User: The target is an HNH nuclease domain-containing protein from Eubacteriales, possibly just one domain of it.

Target sequence: MEAEFNYDLEGSTSTILETERIVKIRKPNKKIGDNLKLLYGYRCQICGQLIGEEFGSHIVEAHHIDYFVSSLNNDASNQLIVCPNHHSIIHDTNPVFDRRRLLYIYKNGLEQKLILNQHLYKARR

Starting nanobody, numbered sequentially along the chain: QVQLVETGGGLVQAGGSLRLSCAASGNTSGINSMGWYRQAPGKQRELVAAIVIDGSAFYADSVQGRFTISRDNAKNAVYLQMNSLTPEDTAVYFCNALRLGSGSSPDIGIYWGQGTQVTVSS

Backbone model:
Amino acid sequence: MEAEFNYDLEGSTSTILETERIVKIRKPNKKIGDNLKLLYGYRCQICGQLIGEEFGSHIVEAHHIDYFVSSLNNDASNQLIVCPNHHSIIHDTNPVFDRRRLLYIYKNGLEQKLILNQHLYKARR
Amino acid sequence: QVQLVETGGGLVQAGGSLRLSCAASGNTSGINSMGWYRQAPGKQRELVAAIVIDGSAFYADSVQGRFTISRDNAKNAVYLQMNSLTPEDTAVYFCNALRLGSGSSPDIGIYWGQGTQVTVSS
């Protein structure tokens, strides 16, 4: 199923519309994303970088791993904390997240593991 | 090289309470957060509660209001008070610590305890 979806790149409230019918409001749970940012010390889970600290800022975003309309999962198991660079790379290249190995698989065949992971666990086969 | 030692698991009747403890030793400088995770047979390990060095705590929805996490930063210890237990809380509970360095470059340590069984009978 191909669904319309929005990134929550700014961490603000967003509306998700299902392609087969309009659902008034489905909003990301910002508390879960904010808690994950604290858990990882505001570092990117992909590269480990702490960006903006010297300027008094914390530059990371909560990224929803699975945004298809049939997915209503806003809990921690469906979120990653990423820097703006990796968030943009994921947006631009649309890699697949492999739940069995906890890594992104890109269309050019590259695989990218998480440097930080305290909240996601590998799926069983 | 951080070692985590867990205590406090066991068998308890539904409605009862348990208190889990976890102490970190070894190279404990830079521990950013400590927490408790659980895994029931055939299920994914899930975050139960975590506490950051600044004292901020957060909880899975399923335990909110029943469980309380606390931390002794001087001892690098974390505690989980579990009240109003139900059979759905039965799992192996794992202590976890995340050590982070300073600066922009990653200097990361992720440590797990051995796990302690919590069994809640009906």
């Amino acid at each position: 199923m191909e669904a319309e979806f929005n990134y929550d790149l700014e961490g603000s409230t967003s509306t998700i519309l299902e392609t087969e019918r309009i659902v008034k409001i489905r909003k990301p749970n910002k508390k879960i994303g904010d808690n994950l940012k604290l858990l990882y010390g505001y570092r990117c889970q992909i590269c480990g970088q702490l960006i903006g600290e010297e300027f008094g800022s914390h530059i990371v975003e909560a990224h929803h791993i699975d945004y298809f309309v049939s997915s209503l999962n806003n809990d921690a198991s469906n979120q990653l904390i990423v820097c703006p660079n990796h968030h943009s790379i994921i947006h631009d290249t649309n890699p697949v997240f492999d739940r069995r190995r906890l890594l992104y698989i890109y269309k050019n065949g590259l695989e990218q593991k998480l440097i930080l992971n305290q909240h996601l666990y590998k799926a069983r086969r | 090289q951080v070692q985590l030692v867990e205590t406090g698991g066991g068998l308890v009747q539904a409605g009862g309470s348990l208190r889990l403890s976890c102490a970190a030793s070894g190279n404990t400088s830079g521990i950013n957060s400590m927490g408790w995770y659980r895994q029931a047979p055939g299920k994914q390990r899930e975050l139960v509660a975590a506490i950051v060095i600044d004292g901020s705590a957060f909880y899975a929805d399923s335990v909110q209001g029943r469980f309380t996490i606390s931390r002794d930063n001087a001892k690098n210890a974390v505690y989980l008070q579990m009240n109003s237990l139900t059979p759905e809380d039965t799992a192996v509970y794992f202590c976890n610590a995340l050590r982070l360095g300073s600066g922009s470059s990653p200097d990361i340590g992720i440590y797990w305890g051995q796990g302690t069984q919590v069994t809640v009978s009906s």

The structures and binding effects are all computed predictions and may be mistaken.

Give a verdict on changing the binder's alanine 50 to glycine: tighter, looser, or the same predicted binding?

Model: Looser. Ala50, in CDR2, only grazes the target's Leu39, yet the variant has no reliable pose. Glycine may make the strand too flexible.

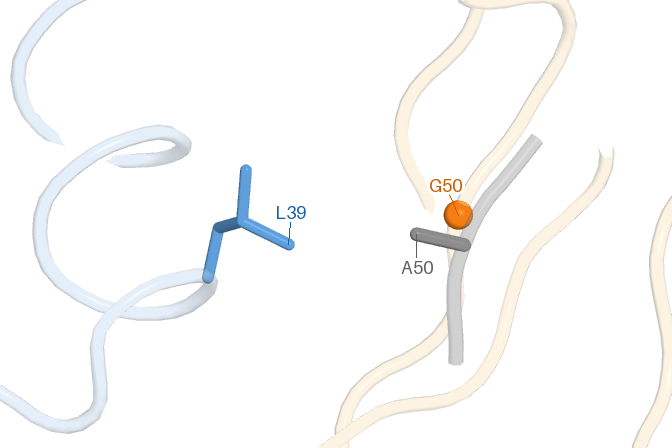
Alanine 50 to glycine near the target's Leu39, with the old side chain gray, the new one orange and target residues blue. Only one of the repeated predictions is pictured each time, with dashes for its possible hydrogen bonds; the description keeps to bonds found in a majority of the models.

User: True or false: serine 33 to glutamate strengthens predicted binding.

Model: False; it gets weaker. Ser33, in CDR1, lightly touches the target's Leu39, and with glutamate the binder cannot be placed confidently. A longer, charged side chain probably suits that hydrophobic neighbor poorly.

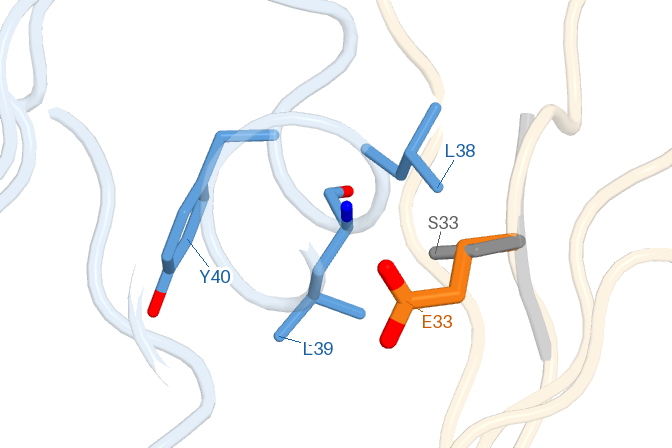
Serine 33 to glutamate, overlaid on the parent's pose, with target Leu38, Leu39 and Tyr40.

User: Is binding gained or reduced with isoleucine 108 to tryptophan?

Model: Reduced, the prediction says. Ile108, in CDR3, rests against the target's Leu116, whereas tryptophan leaves the pose uncertain. Its rings may be too bulky here.

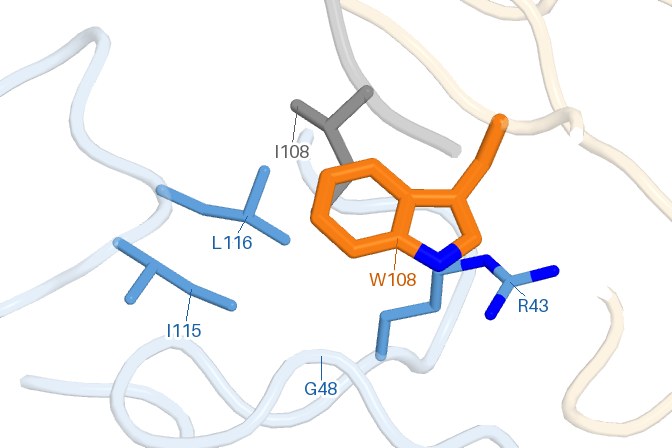
Isoleucine 108 to tryptophan with target Arg43, Gly48, Ile115 and Leu116.

User: Good or bad for binding: isoleucine 108 to valine?

Model: Predicted to be bad, again without a dependable pose. Since both larger and smaller side chains fare worse, the surface at the target's Leu116 seems to favor isoleucine's size and shape.

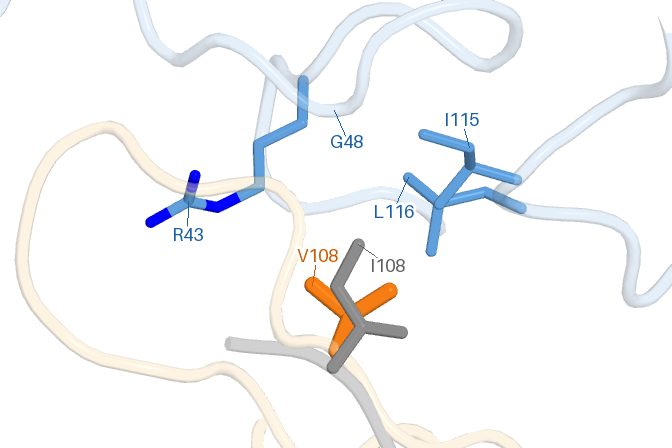
Isoleucine 108 to valine, overlaid on the parent's pose, with target Arg43, Gly48, Ile115 and Leu116.

User: What is the verdict on valine 52 to alanine: tighter, looser, or the same?

Model: Tighter in the prediction, so this variant becomes the parent sequence. In CDR2, Val52 contacts the target's Leu38, while alanine reaches both Leu38 and Leu39 as the pose shifts. The binder's Ser33, Ser56 and Phe58 gain packing against target Leu39, Asn35 and Leu36, respectively, although its Asn32 and Tyr37 each lose a hydrogen bond. The smaller side chain may let this target helix settle closer.

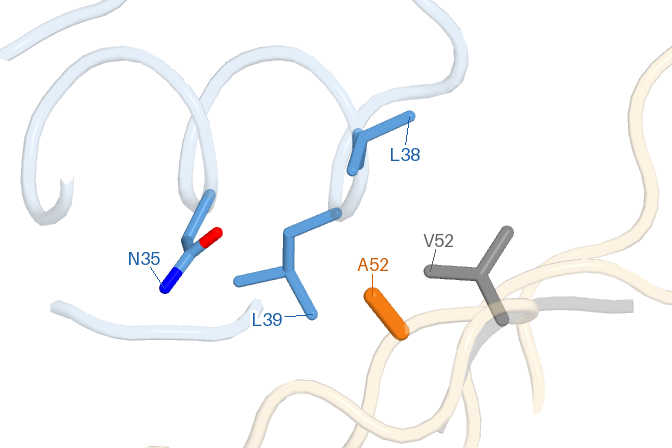
Valine 52 to alanine with target Asn35, Leu38 and Leu39.

User: True or false: leucine 100 to valine plus serine 104 to isoleucine strengthens binding.

Model: False; predicted binding gets much weaker, and no clear pose emerges. In the parent's CDR3, Leu100 lies against the target's Arg43, and Ser104 forms a backbone-to-backbone hydrogen bond with the target's Leu50. Both replacements branch close to the backbone and could distort the loop, but their effects cannot be separated.

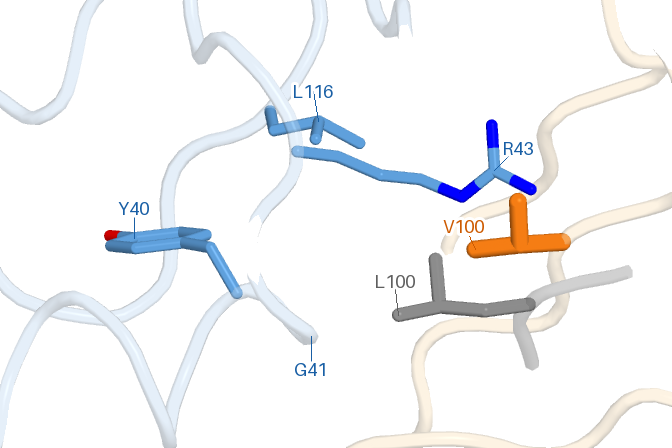
Leucine 100 to valine with target Tyr40, Gly41, Arg43 and Leu116.

User: Is binding gained or reduced with aspartate 54 to asparagine?

Model: Gained, as modelled, and the mutation is carried forward. Both residues sit in CDR2 against the target's Leu38, so removing a charge beside that leucine may help. Elsewhere, the binder's Glu46 gains a salt bridge to target Arg124, and its Asp61 meets target Tyr121.

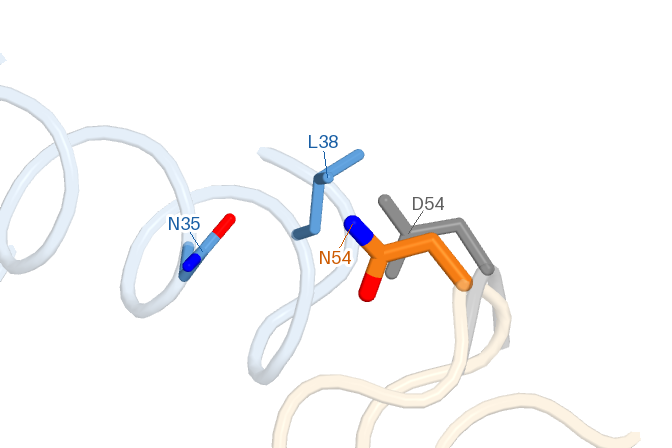
Aspartate 54 to asparagine with target Asn35 and Leu38.

User: Good or bad for binding: glycine 103 to threonine with isoleucine 108 to valine?

Model: Very bad, by prediction. In CDR3, Gly103 makes a backbone hydrogen bond to the target's Arg43, but threonine only skims Arg43 and Leu50. Valine keeps isoleucine's contacts with target Arg43 and Leu116. The pose moves, adding some hydrophobic packing but breaking the salt bridge to target Arg124. This variant alone cannot apportion the loss.

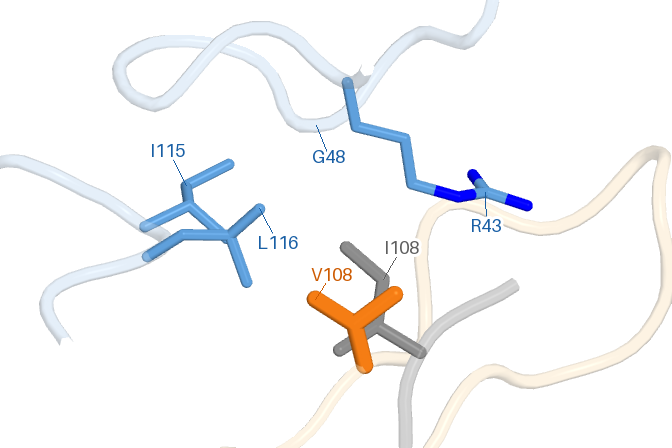
Isoleucine 108 to valine with target Arg43, Gly48, Ile115 and Leu116.

User: Give a verdict on phenylalanine 58 to tyrosine plus serine 105 to aspartate: tighter, looser, or the same?

Model: Much looser in the prediction. Phe58, in CDR2, nestles against the target's Asn35, Leu36, Leu39 and Ala76, while tyrosine keeps only Asn35 in a shifted pose. In CDR3, Ser105 hydrogen-bonds through its backbone to target Arg43, but aspartate finds no lasting contact, despite the opposite charges. Either mutation could be responsible.

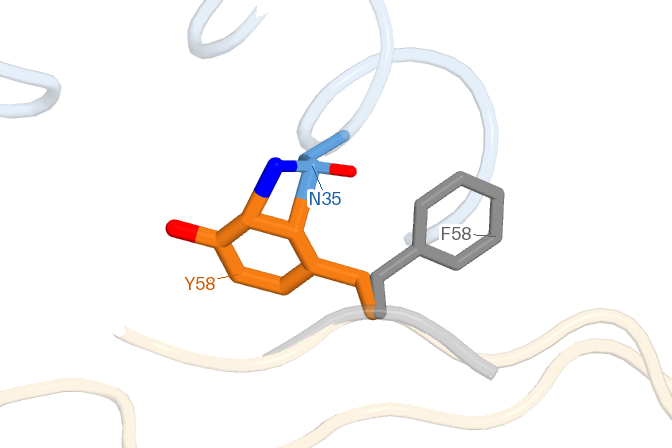
Phenylalanine 58 to tyrosine near target Asn35, with the parent overlaid on the new pose.

User: True or false: glycine 103 to threonine alone strengthens binding.

Model: False; predicted binding is essentially unchanged, and the parent sequence stays. Threonine preserves the backbone hydrogen bond to the target's Arg43, and the binder's Tyr37 gains one to target Gln118. The earlier double mutation therefore probably suffers from Val108, alone or in combination.

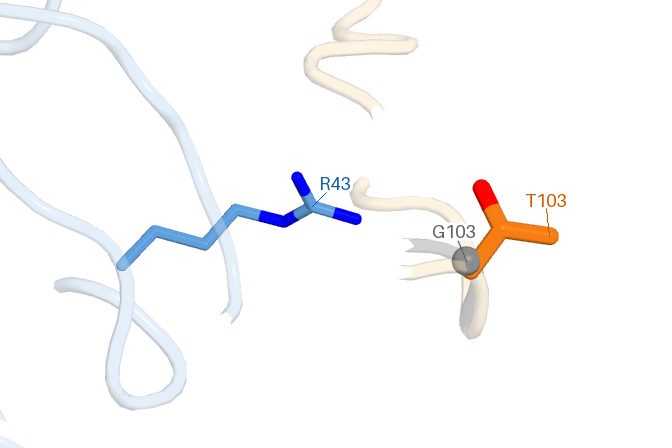
Glycine 103 to threonine with target Arg43.

User: Is binding gained or reduced with serine 56 to glutamine?

Model: It is predicted to be reduced. Both CDR2 residues touch and hydrogen-bond to the target's Asn35, so the local contacts don't explain it. Elsewhere, the binder's Asn54 leaves target Leu38, and the salt bridge to target Arg124 disappears.

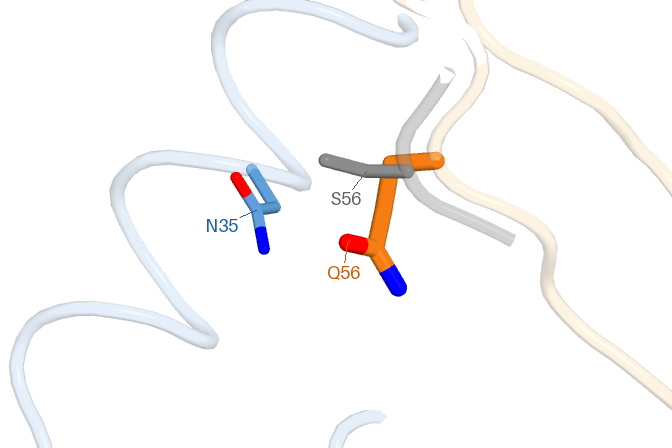
Serine 56 to glutamine with target Asn35.

User: Good or bad for binding: glycine 35 to leucine with asparagine 54 to serine?

Model: Good, as computed, and this variant is the new parent sequence. Gly35, in CDR1, hardly reaches the target's Gln118, whereas leucine packs against both Gln118 and Leu39, plausibly filling a gap. Ser54 has less contact with target Leu38 than asparagine does. The binder's Tyr37 gains hydrogen bonds to target Gln118, and its Gln44 gains one to the backbone of target Lys122, while the Arg124 salt bridge is lost. Neither mutation can take the credit from this variant alone.

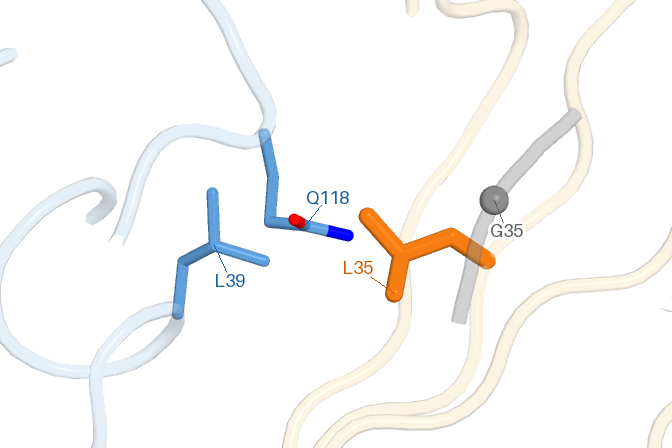
Glycine 35 to leucine with target Leu39 and Gln118.

User: And the verdict on leucine 100 to methionine: tighter, looser, or the same?

Model: Far looser, the prediction says. Leu100 now fits against the target's Tyr40, Arg43 and Leu116, with a backbone hydrogen bond to Arg43. Methionine yields no trustworthy pose, which suggests that leucine's shape matters beyond being hydrophobic.

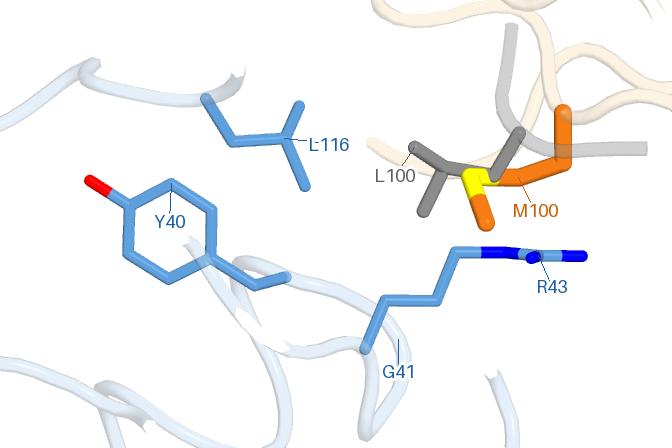
Leucine 100 to methionine, overlaid on the parent's pose, with target Tyr40, Gly41, Arg43 and Leu116.

User: True or false: proline 106 to glutamate plus isoleucine 108 to valine strengthens binding.

Model: False; predicted binding is far weaker, with no well-defined pose. In the parent, Pro106 sits against the target's Gly48, and Ile108 against its Ile115 and Leu116. Losing proline may loosen CDR3, but valine is already unfavorable alone, so glutamate's share is unknown.

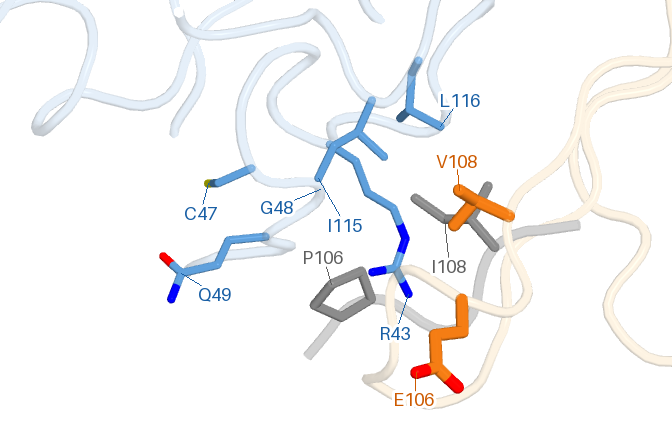
Proline 106 to glutamate and isoleucine 108 to valine with target Arg43, Cys47, Gly48, Gln49, Ile115 and Leu116.

User: Is binding gained or reduced with serine 54 back to asparagine?

Model: Neither; it's about the same in the prediction, and serine stays. Both just brush the target's Leu38. This points to Leu35 as the source of the earlier pair's gain.

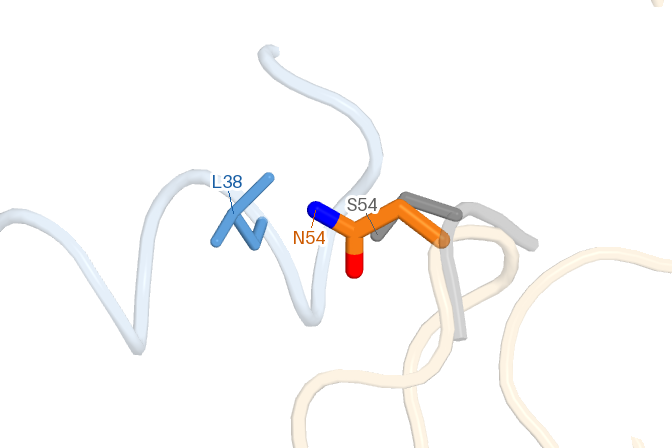
Serine 54 to asparagine with target Leu38.

User: Good or bad for binding: alanine 50 to glycine in the current parent sequence?

Model: Predicted to be bad. Alanine's faint contact with the target's Leu39 disappears. The binder's Ser33 also loses its packing on Leu39, and its Leu35 no longer presses on target Gln118, so the methyl group may help support neighboring residues.

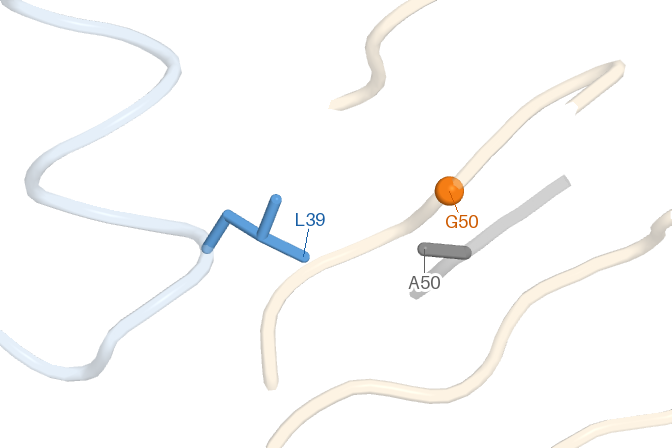
Alanine 50 to glycine with target Leu39.

User: Give a verdict on leucine 35 back to glycine: tighter, looser, or the same?

Model: Much looser, as modelled. Without the side chain spanning the target's Leu39 and Gln118, the binder has no convincing pose. That supports leucine's role as a gap filler, at least alongside Ser54.

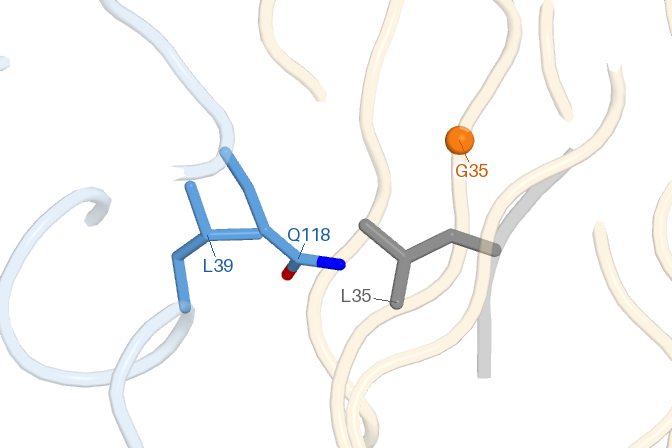
Leucine 35 to glycine with target Leu39 and Gln118.

User: Which design is best overall?

Model: The one carrying glycine 35 to leucine, valine 52 to alanine and aspartate 54 to serine. It is predicted to bind far better than the starting nanobody, with moderate confidence in its interface.

Final sequence: QVQLVETGGGLVQAGGSLRLSCAASGNTSGINSMLWYRQAPGKQRELVAAIAISGSAFYADSVQGRFTISRDNAKNAVYLQMNSLTPEDTAVYFCNALRLGSGSSPDIGIYWGQGTQVTVSS

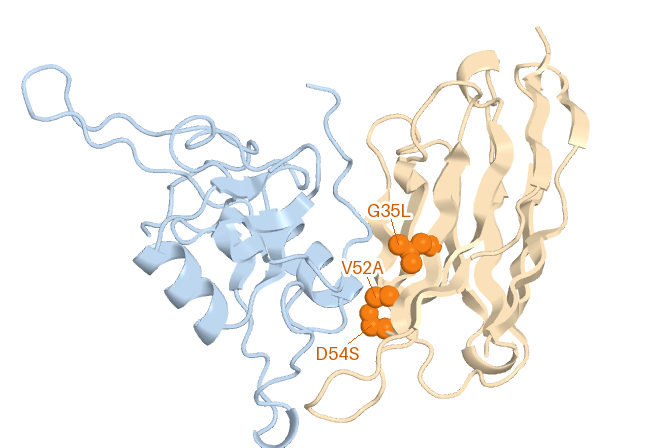
The whole final complex, with the target pale blue, the binder pale orange and side chains that differ from the start as orange spheres.

User: What does this target want from a binder?

Model: Around the target's Leu38 and Leu39, the predictions favor a snug, uncharged surface: binder Leu35 reaching across to target Gln118, alanines at 50 and 52, small Ser33, and neutral serine or asparagine at 54. Beside target Asn35, they favor keeping the binder's Ser56 and, less certainly, Phe58.

The target's Gln118 takes hydrogen bonds from binder Tyr37 and Asn96. Its Leu116 is covered by binder Leu98, Leu100 and Ile108, with shape apparently important at the last two. Target Arg43 and Leu50 bond to the CDR3 backbone, where position 103 tolerates glycine or threonine.

The predictions argue against negative charge at binder positions 33 and 54, glycine at 35 or 50, glutamine at 56, methionine at 100, and valine or tryptophan at 108. Overall, they favor close hydrophobic packing and an undisturbed CDR3 backbone, while the salt bridge to target Arg124 appears dispensable.